The target is a Methylobacterium protein containing a class 1 helix-hairpin-helix DNA-binding motif, and the sequence used here may be just one domain of it. The site is an arginine-rich surface spread over helices and loops.

Target sequence: MASASTAAEPAASGTSIDLNTASVEELNALGAGMIGRRIIAFRPYASPEDLVNRRVLKRSDFEVIKTAITVR

The starting binder is an antibody Fv: VH: QVQLQESGPGLVKPSETLSVTCTVSGGSISSGSVYLGWIRQPPGKGLEWIGSILGSETPHYNPSLKSRVTISVDTSKNQFSLKLSSVTAADTAVYYCARDDRDDDDDDDSSTLGIFAHWGQGTLVTVSS VL: DIQMTQSPSTLSASVGDSVTITCRASQSIDDLLAWYQQKPGKAPKLLIYKASTLQSGVPSRFSGSGSGTEFTLTISSLQPDDFATYYCQQVWSLPFTFGQGTKLEIK

Backbone model:
């Protein structure tokens, strides 16, 4: 049943998702499948490239998400 | 060719700190892709992952032991060590060090960490009053 | 934590038999599962990783299959050297966890 109103979540605004703080839902929405639990399990990250260098993600999955992620 | 060897006291008193050192030969431990782990096995029982350290920098600890565990690396001696504080009889086990350096697998898209191809022989540490 | 449950706990077989050991994960781990062999007094030895990839130097009579939550290790044409305890391990998420082990005994 749909609600009559939507509380605005500006989640998509800005488009960068912080690997160290993002929710599993935000990470799973990046377009590389259900990667969120694995990303969270291997926190913390020093840079986005850690996902590949530490073999957290496949290189092909990283290429999908790399422009949408950051490490703060 | 990589070989690992555990060393340390075989007997530890309750409430004290258990310490085991792993000496690695036949390969450097200083690469950022090398993942070094500690696994234990109580006599006659199964395996429990204690913790690991990635690239000599980033420790990962089993939450069941997190407040008691420290893993450290001495790259100049090619050694890494486990300290487990406040031990009880439940910490009696064979302690293994292990290494995962699988940055050259058959599948370039593979993502793996924590699969240990190289193990030490193990050392029994008994916690007894 | 992800629980790994092996079955059977003990398996009796003869040289020349083929056997299958099962490992079930409490949630999906994709293919991030390893199999180890352990003989008394020895460290575990890696046999298979990524559910089905044979580790270098391991005889081809060992094979693995599965994904998601259900995995099998198959040993065809058992040799005397194969009587040991076998463990599965998930590496999908921390903490890494092992199955309780399956002891393969000579009948």

Residues are numbered sequentially along each chain, not by an antibody scheme. Every structure and every verdict on binding here is computed rather than measured. Each design is made from the best one so far, called the template. The starting template cannot be placed reliably on the target, so what its residues touch is unknown.

Is heavy-chain Leu113→Pro, in CDR-H3, predicted to weaken or strengthen association with the target?

Result: It is predicted to weaken it, so the template stays. With no trustworthy pose, contacts cannot explain why.

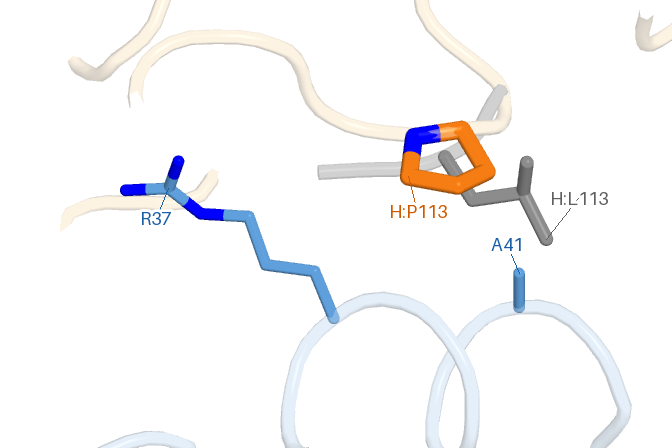
Heavy-chain Leu113→Pro near target Arg37 and Ala41, with the old binder laid onto the new pose, the old side chain gray, the new one orange and target residues blue. These views use one predicted model apiece and draw its polar contacts as dashes; the text follows the consensus of the predictions, so the two can differ.

How does heavy-chain Ser111→Pro, in the same loop, compare with the template in predicted affinity?

Result: It matches the template closely and is not kept. Restricting the backbone here leaves the pose unsettled.

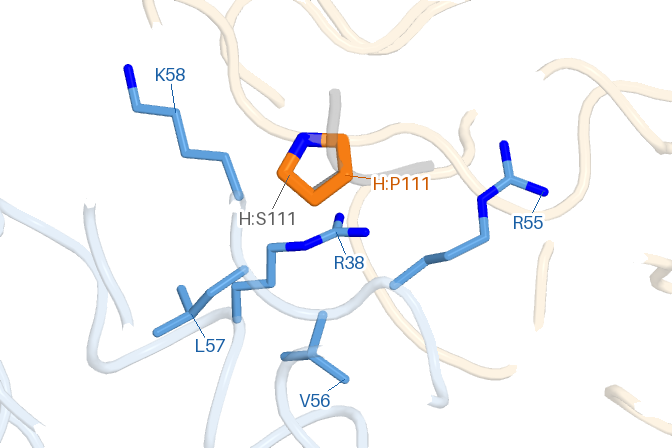
Heavy-chain Ser111→Pro with target Arg38 and Arg55 to Lys58.

Should we expect heavy-chain Pro59→Thr in CDR-H2, together with heavy-chain Ser111→Leu, to boost binding?

Result: No, expect little change. The placement remains uncertain, and neither mutation is carried forward.

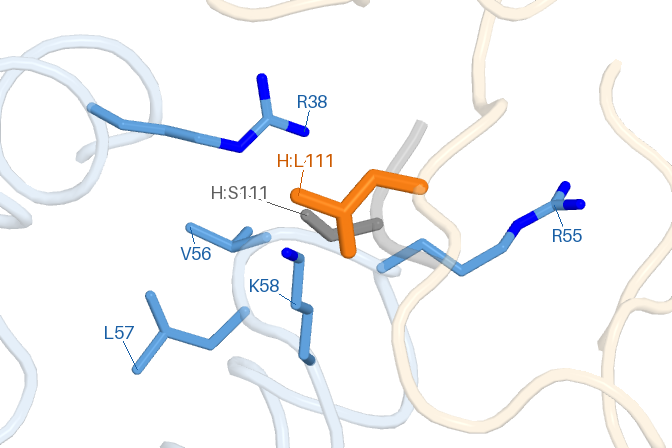
Heavy-chain Ser111→Leu with target Arg38 and Arg55 to Lys58.

Is heavy-chain Asp103→Gln, which removes a negative charge from CDR-H3, favourable or unfavourable for predicted binding?

Result: Neither; it looks neutral and is set aside. Still no dependable pose emerges.

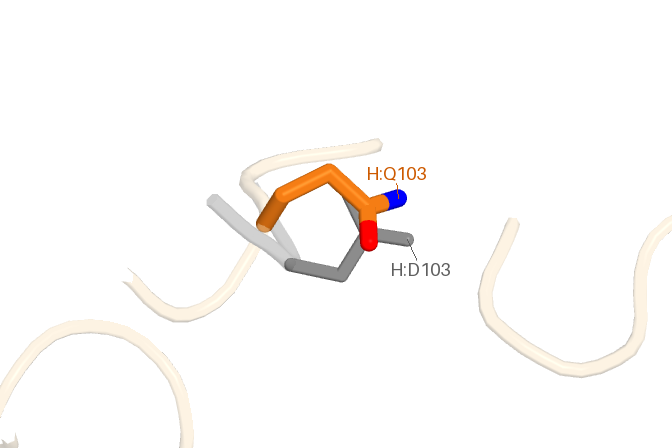
Heavy-chain Asp103→Gln, with the old binder laid onto the new pose and no target residue close enough to draw.

Is a design with heavy-chain Thr112→Pro and Ala117→Glu, both in CDR-H3, predicted to bind more strongly?

Result: No, it is predicted to bind more weakly and is dropped. There are no reliable contacts to consult, and either mutation could be responsible.

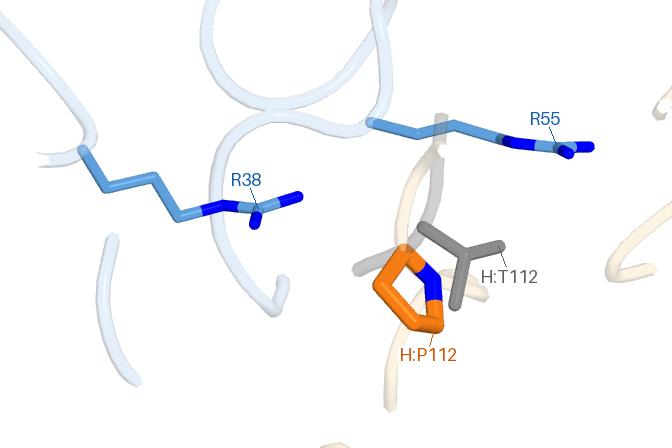
Heavy-chain Thr112→Pro with target Arg38 and Arg55.

Does light-chain Ser93→Ala, which removes a hydroxyl from CDR-L3, weaken or strengthen the modelled association?

Result: It does neither. The pose stays unresolved, and the template keeps its serine.

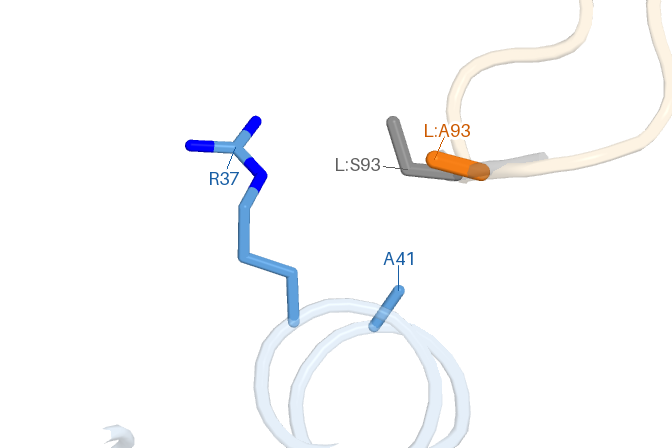
Light-chain Ser93→Ala with target Arg37 and Ala41.

How does heavy-chain Leu113→Tyr compare with the template in computed affinity?

Result: It falls short and is discarded. Since proline also loses here, leucine's size and shape may suit the position, though no firm pose backs that up.

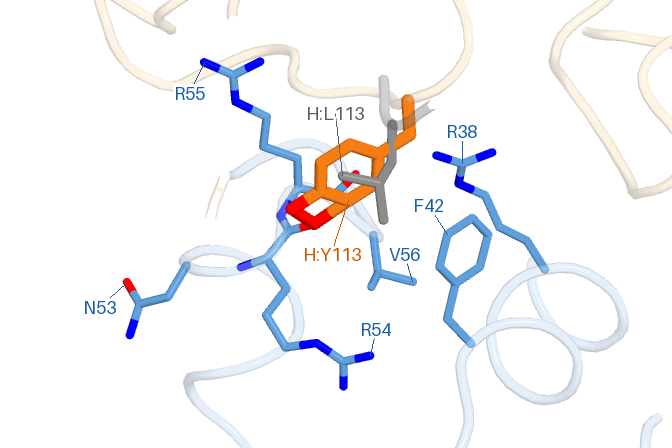
Heavy-chain Leu113→Tyr with target Arg38, Phe42 and Asn53 to Val56.

Should we expect a boost in binding from heavy-chain Ser111→Lys?

Result: No, expect a decline, so serine stays. Proline and leucine are tolerated here, which suggests that positive charge is unwelcome near this basic target, but the pose is too uncertain to confirm it.

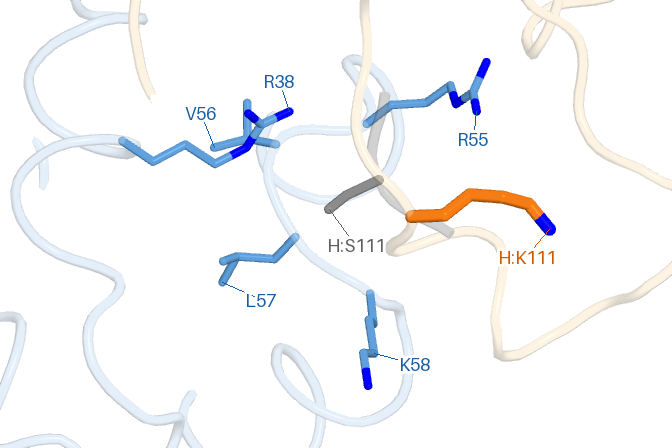
Heavy-chain Ser111→Lys with target Arg38 and Arg55 to Lys58.

Is light-chain Phe96→Leu, in CDR-L3, favourable or unfavourable for modelled binding?

Result: Unfavourable, and it is not kept. The aromatic ring may offer packing that leucine cannot, although this design has no reliable placement either.

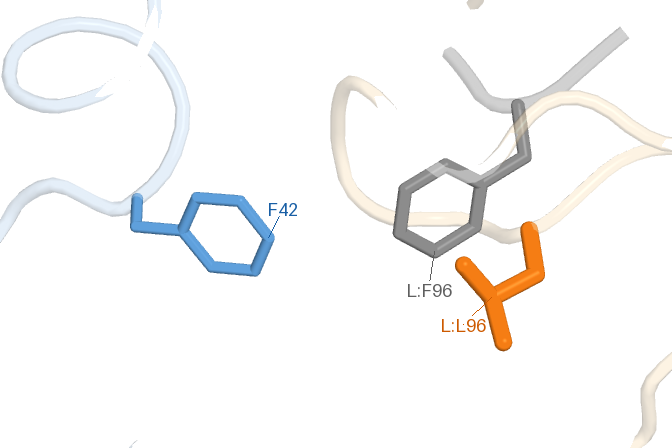
Light-chain Phe96→Leu with target Phe42.

Are heavy-chain Ser33→Asp in CDR-H1 and light-chain Gln27→Ile in CDR-L1 together predicted to tighten binding?

Result: No, the design appears comparable. Its pose is still in doubt, and both mutations are left behind.

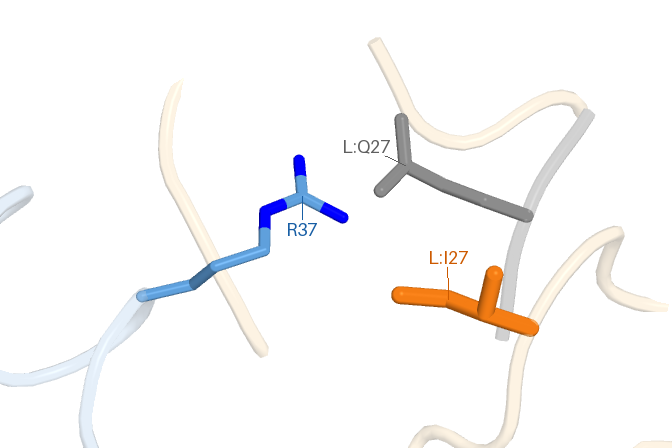
Light-chain Gln27→Ile with target Arg37.

Does heavy-chain Ser33→Arg weaken or strengthen the predicted association?

Result: It does neither, and the template stands. With the binder still unplaced, this position shows no clear preference for either charge.

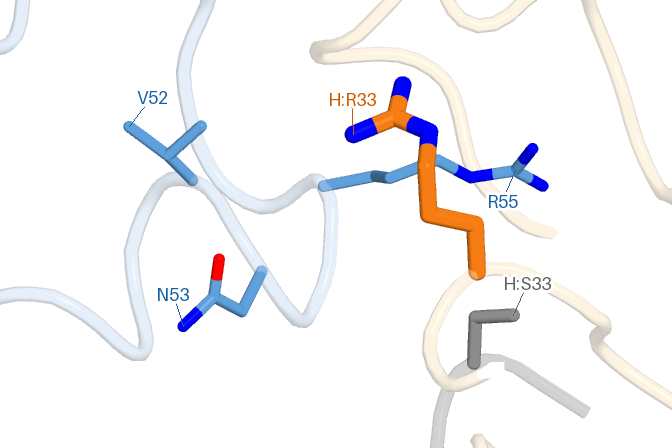
Heavy-chain Ser33→Arg with target Val52, Asn53 and Arg55.

How does heavy-chain Ser110→Tyr, in CDR-H3, compare with the template in predicted affinity?

Result: It outperforms the template and replaces it. There is now a credible pose, in which the tyrosine rests against target Arg38, Leu57 and Lys58. Its broad ring probably anchors the loop on the leucine and the hydrocarbon stems of the basic side chains, which serine is too small to do.

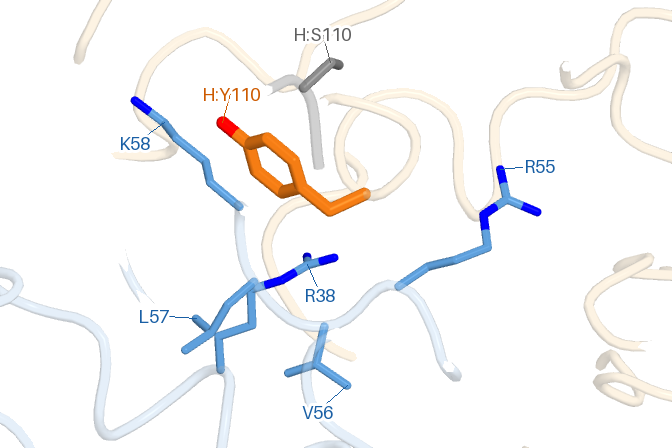
Heavy-chain Ser110→Tyr with target Arg38 and Arg55 to Lys58, the old binder laid onto the new pose.

Heavy-chain Arg102, in CDR-H3, has no consistent contact with the target. Should we expect Arg102→Asp to boost binding?

Result: No, expect a decline, so arginine stays. The pose becomes uncertain again. The contacts do not explain this, but another acid may unsettle a loop already crowded with aspartates.

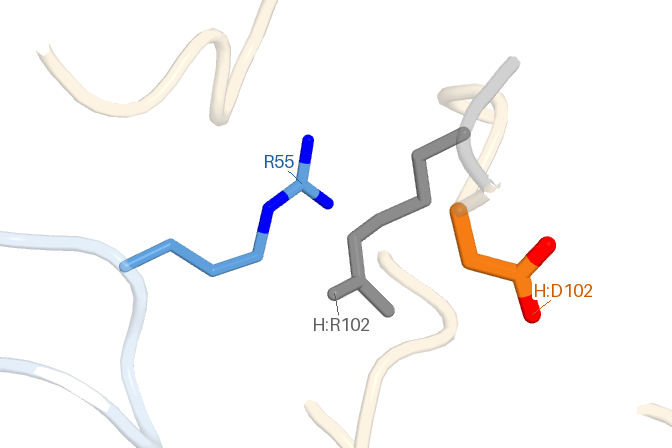
Heavy-chain Arg102→Asp with target Arg55.

Heavy-chain Asp101 and Ile115, also in CDR-H3, make no lasting target contacts. Is combining Asp101→Leu with Ile115→Val favourable or unfavourable for predicted binding?

Result: Favourable, and both join the template. Leu101 forms a backbone hydrogen bond to target Arg55, while Val115 still has no regular partner on the target. The loop may sit better, but neither mutation can be credited alone.

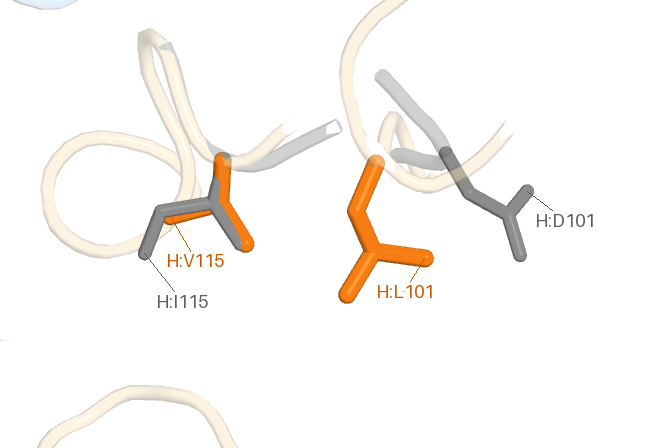
Heavy-chain Asp101→Leu and Ile115→Val, with no target residue close enough to draw.

Light-chain Ser93 only grazes target Arg37 and Ala41. Is the Ser93→Tyr design predicted to bind more strongly?

Result: No, it appears comparable and is not adopted. The tyrosine hydrogen-bonds to target Arg37 and lies against Arg37, Arg38 and Ala41. Elsewhere, target Arg55 gains packing from heavy-chain Tyr110 but also has the positive charge of heavy-chain Arg102 nearby. Extra contacts do not guarantee a better prediction.

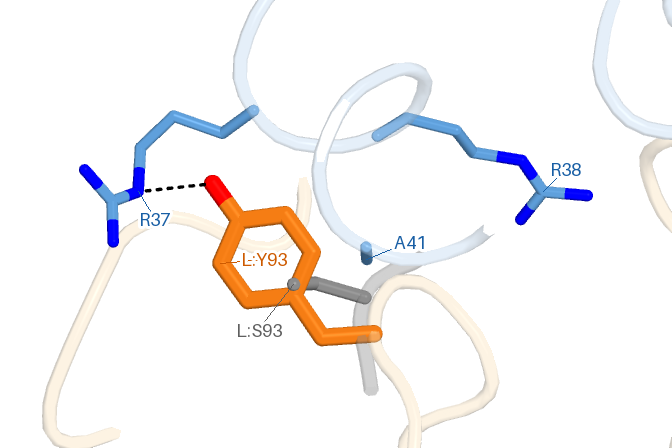
Light-chain Ser93→Tyr with target Arg37, Arg38 and Ala41.

Starting from the same glancing contact with target Arg37 and Ala41, does light-chain Ser93→Val weaken or strengthen the modelled association?

Result: It strengthens it greatly in the prediction, and this becomes the template. Valine nestles against target Arg37 and Ala41. The changes around target Arg55 seen with tyrosine recur, so they alone are unlikely to explain the gain. A compact, branched side chain may fit where alanine, tried on the starting template, is too small and tyrosine too bulky to help.

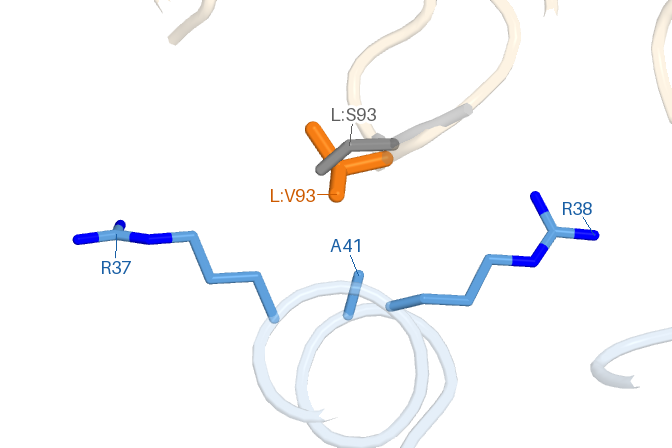
Light-chain Ser93→Val with target Arg37, Arg38 and Ala41.

Heavy-chain Thr112 hydrogen-bonds to target Arg55. How does Thr112→Pro, on its own, compare with the template in computed affinity?

Result: It falls far short and is rejected. Proline loses the hydrogen bond and merely brushes target Arg38 and Arg55. Target Arg59 loses its salt bridge with heavy-chain Asp106 and the hydrogen bond between its backbone and heavy-chain Asp107. Light-chain Leu32 now meets target Arg38, and heavy-chain Arg102 no longer crowds target Arg55, but these do not compensate. Proline probably distorts the loop as well as removing a useful hydroxyl.

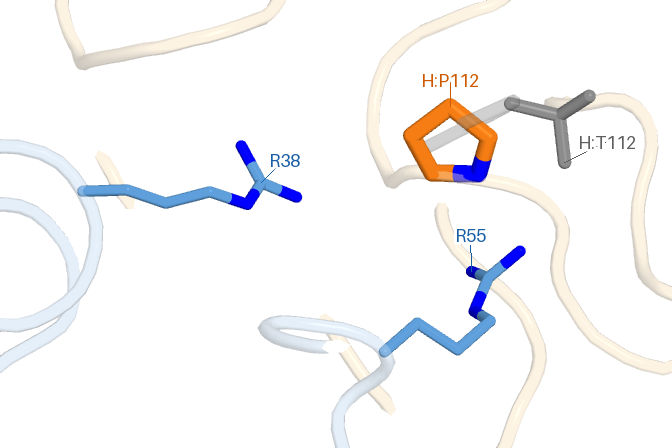
Heavy-chain Thr112→Pro with target Arg38 and Arg55.

Heavy-chain Asp109 lies against target Arg55, forming a salt bridge and a backbone hydrogen bond. Should we expect Asp109→Asn to boost binding?

Result: No, expect no real change, and aspartate stays. Asparagine retains only the backbone bond. Heavy-chain Leu101 loses its bond to target Arg55, heavy-chain Asp106 loses its salt bridge to target Arg59, and heavy-chain Tyr110 shifts its packing from target Arg55 to Arg38. The lost salt bridges may be worth little, perhaps because water competes for those charges.

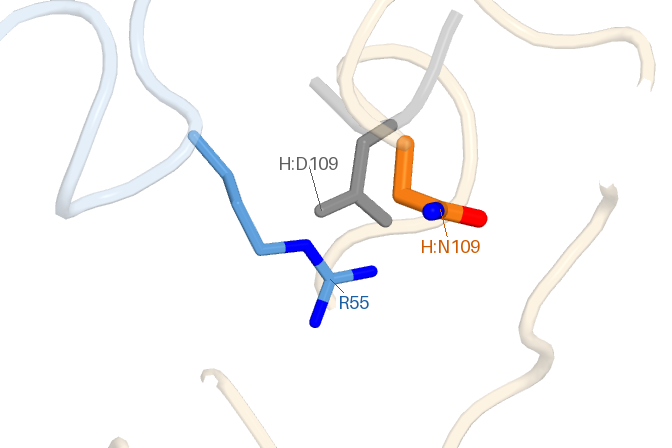
Heavy-chain Asp109→Asn with target Arg55.

The best design overall carries heavy-chain Asp101→Leu, Ser110→Tyr and Ile115→Val, plus light-chain Ser93→Val. It is predicted to bind far better than the starting antibody, and its interface is modelled with confidence.

Final sequence: VH: QVQLQESGPGLVKPSETLSVTCTVSGGSISSGSVYLGWIRQPPGKGLEWIGSILGSETPHYNPSLKSRVTISVDTSKNQFSLKLSSVTAADTAVYYCARDLRDDDDDDDYSTLGVFAHWGQGTLVTVSS VL: DIQMTQSPSTLSASVGDSVTITCRASQSIDDLLAWYQQKPGKAPKLLIYKASTLQSGVPSRFSGSGSGTEFTLTISSLQPDDFATYYCQQVWVLPFTFGQGTKLEIK

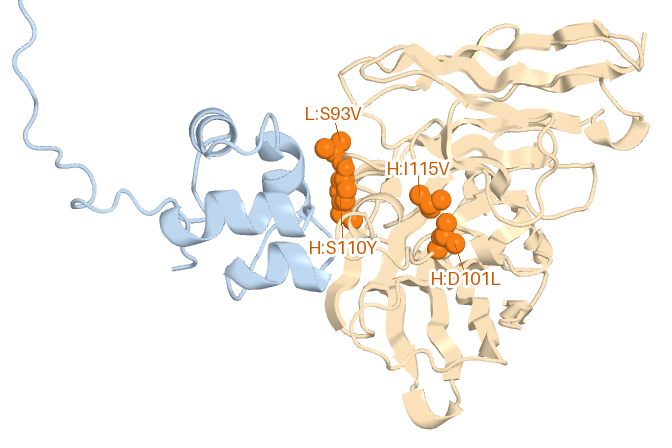
The whole final complex, with the target pale blue, the binder pale orange and side chains that differ from the start as orange spheres.

So what does this target want? Although the site is strongly basic, the clearest predicted gains come from well-fitted uncharged side chains. The predictions favour an aromatic ring at heavy-chain 110, against target Arg55, Leu57 and Lys58, and a compact hydrophobic residue at light-chain 93, against target Arg37 and Ala41. They also favour heavy-chain Leu101 and Val115, taken as a pair.

Target Arg55 is the polar hub of the modelled interface, forming salt bridges with heavy-chain Asp100 and Asp109 and a hydrogen bond with heavy-chain Thr112. The threonine looks worth preserving, while the charge at 109 looks dispensable. Target Phe42 is the hydrophobic hub, met by heavy-chain His60 and Leu113 and light-chain Leu94 and Phe96, and the predictions prefer Leu113 and Phe96 to every replacement tried.

They argue against proline at heavy-chain 112 or 113, tyrosine at 113, lysine at 111 and aspartate at 102, and against trading light-chain Phe96 for leucine. On this surface, they seem to favour close packing and an undisturbed CDR-H3 over simply adding negative charge.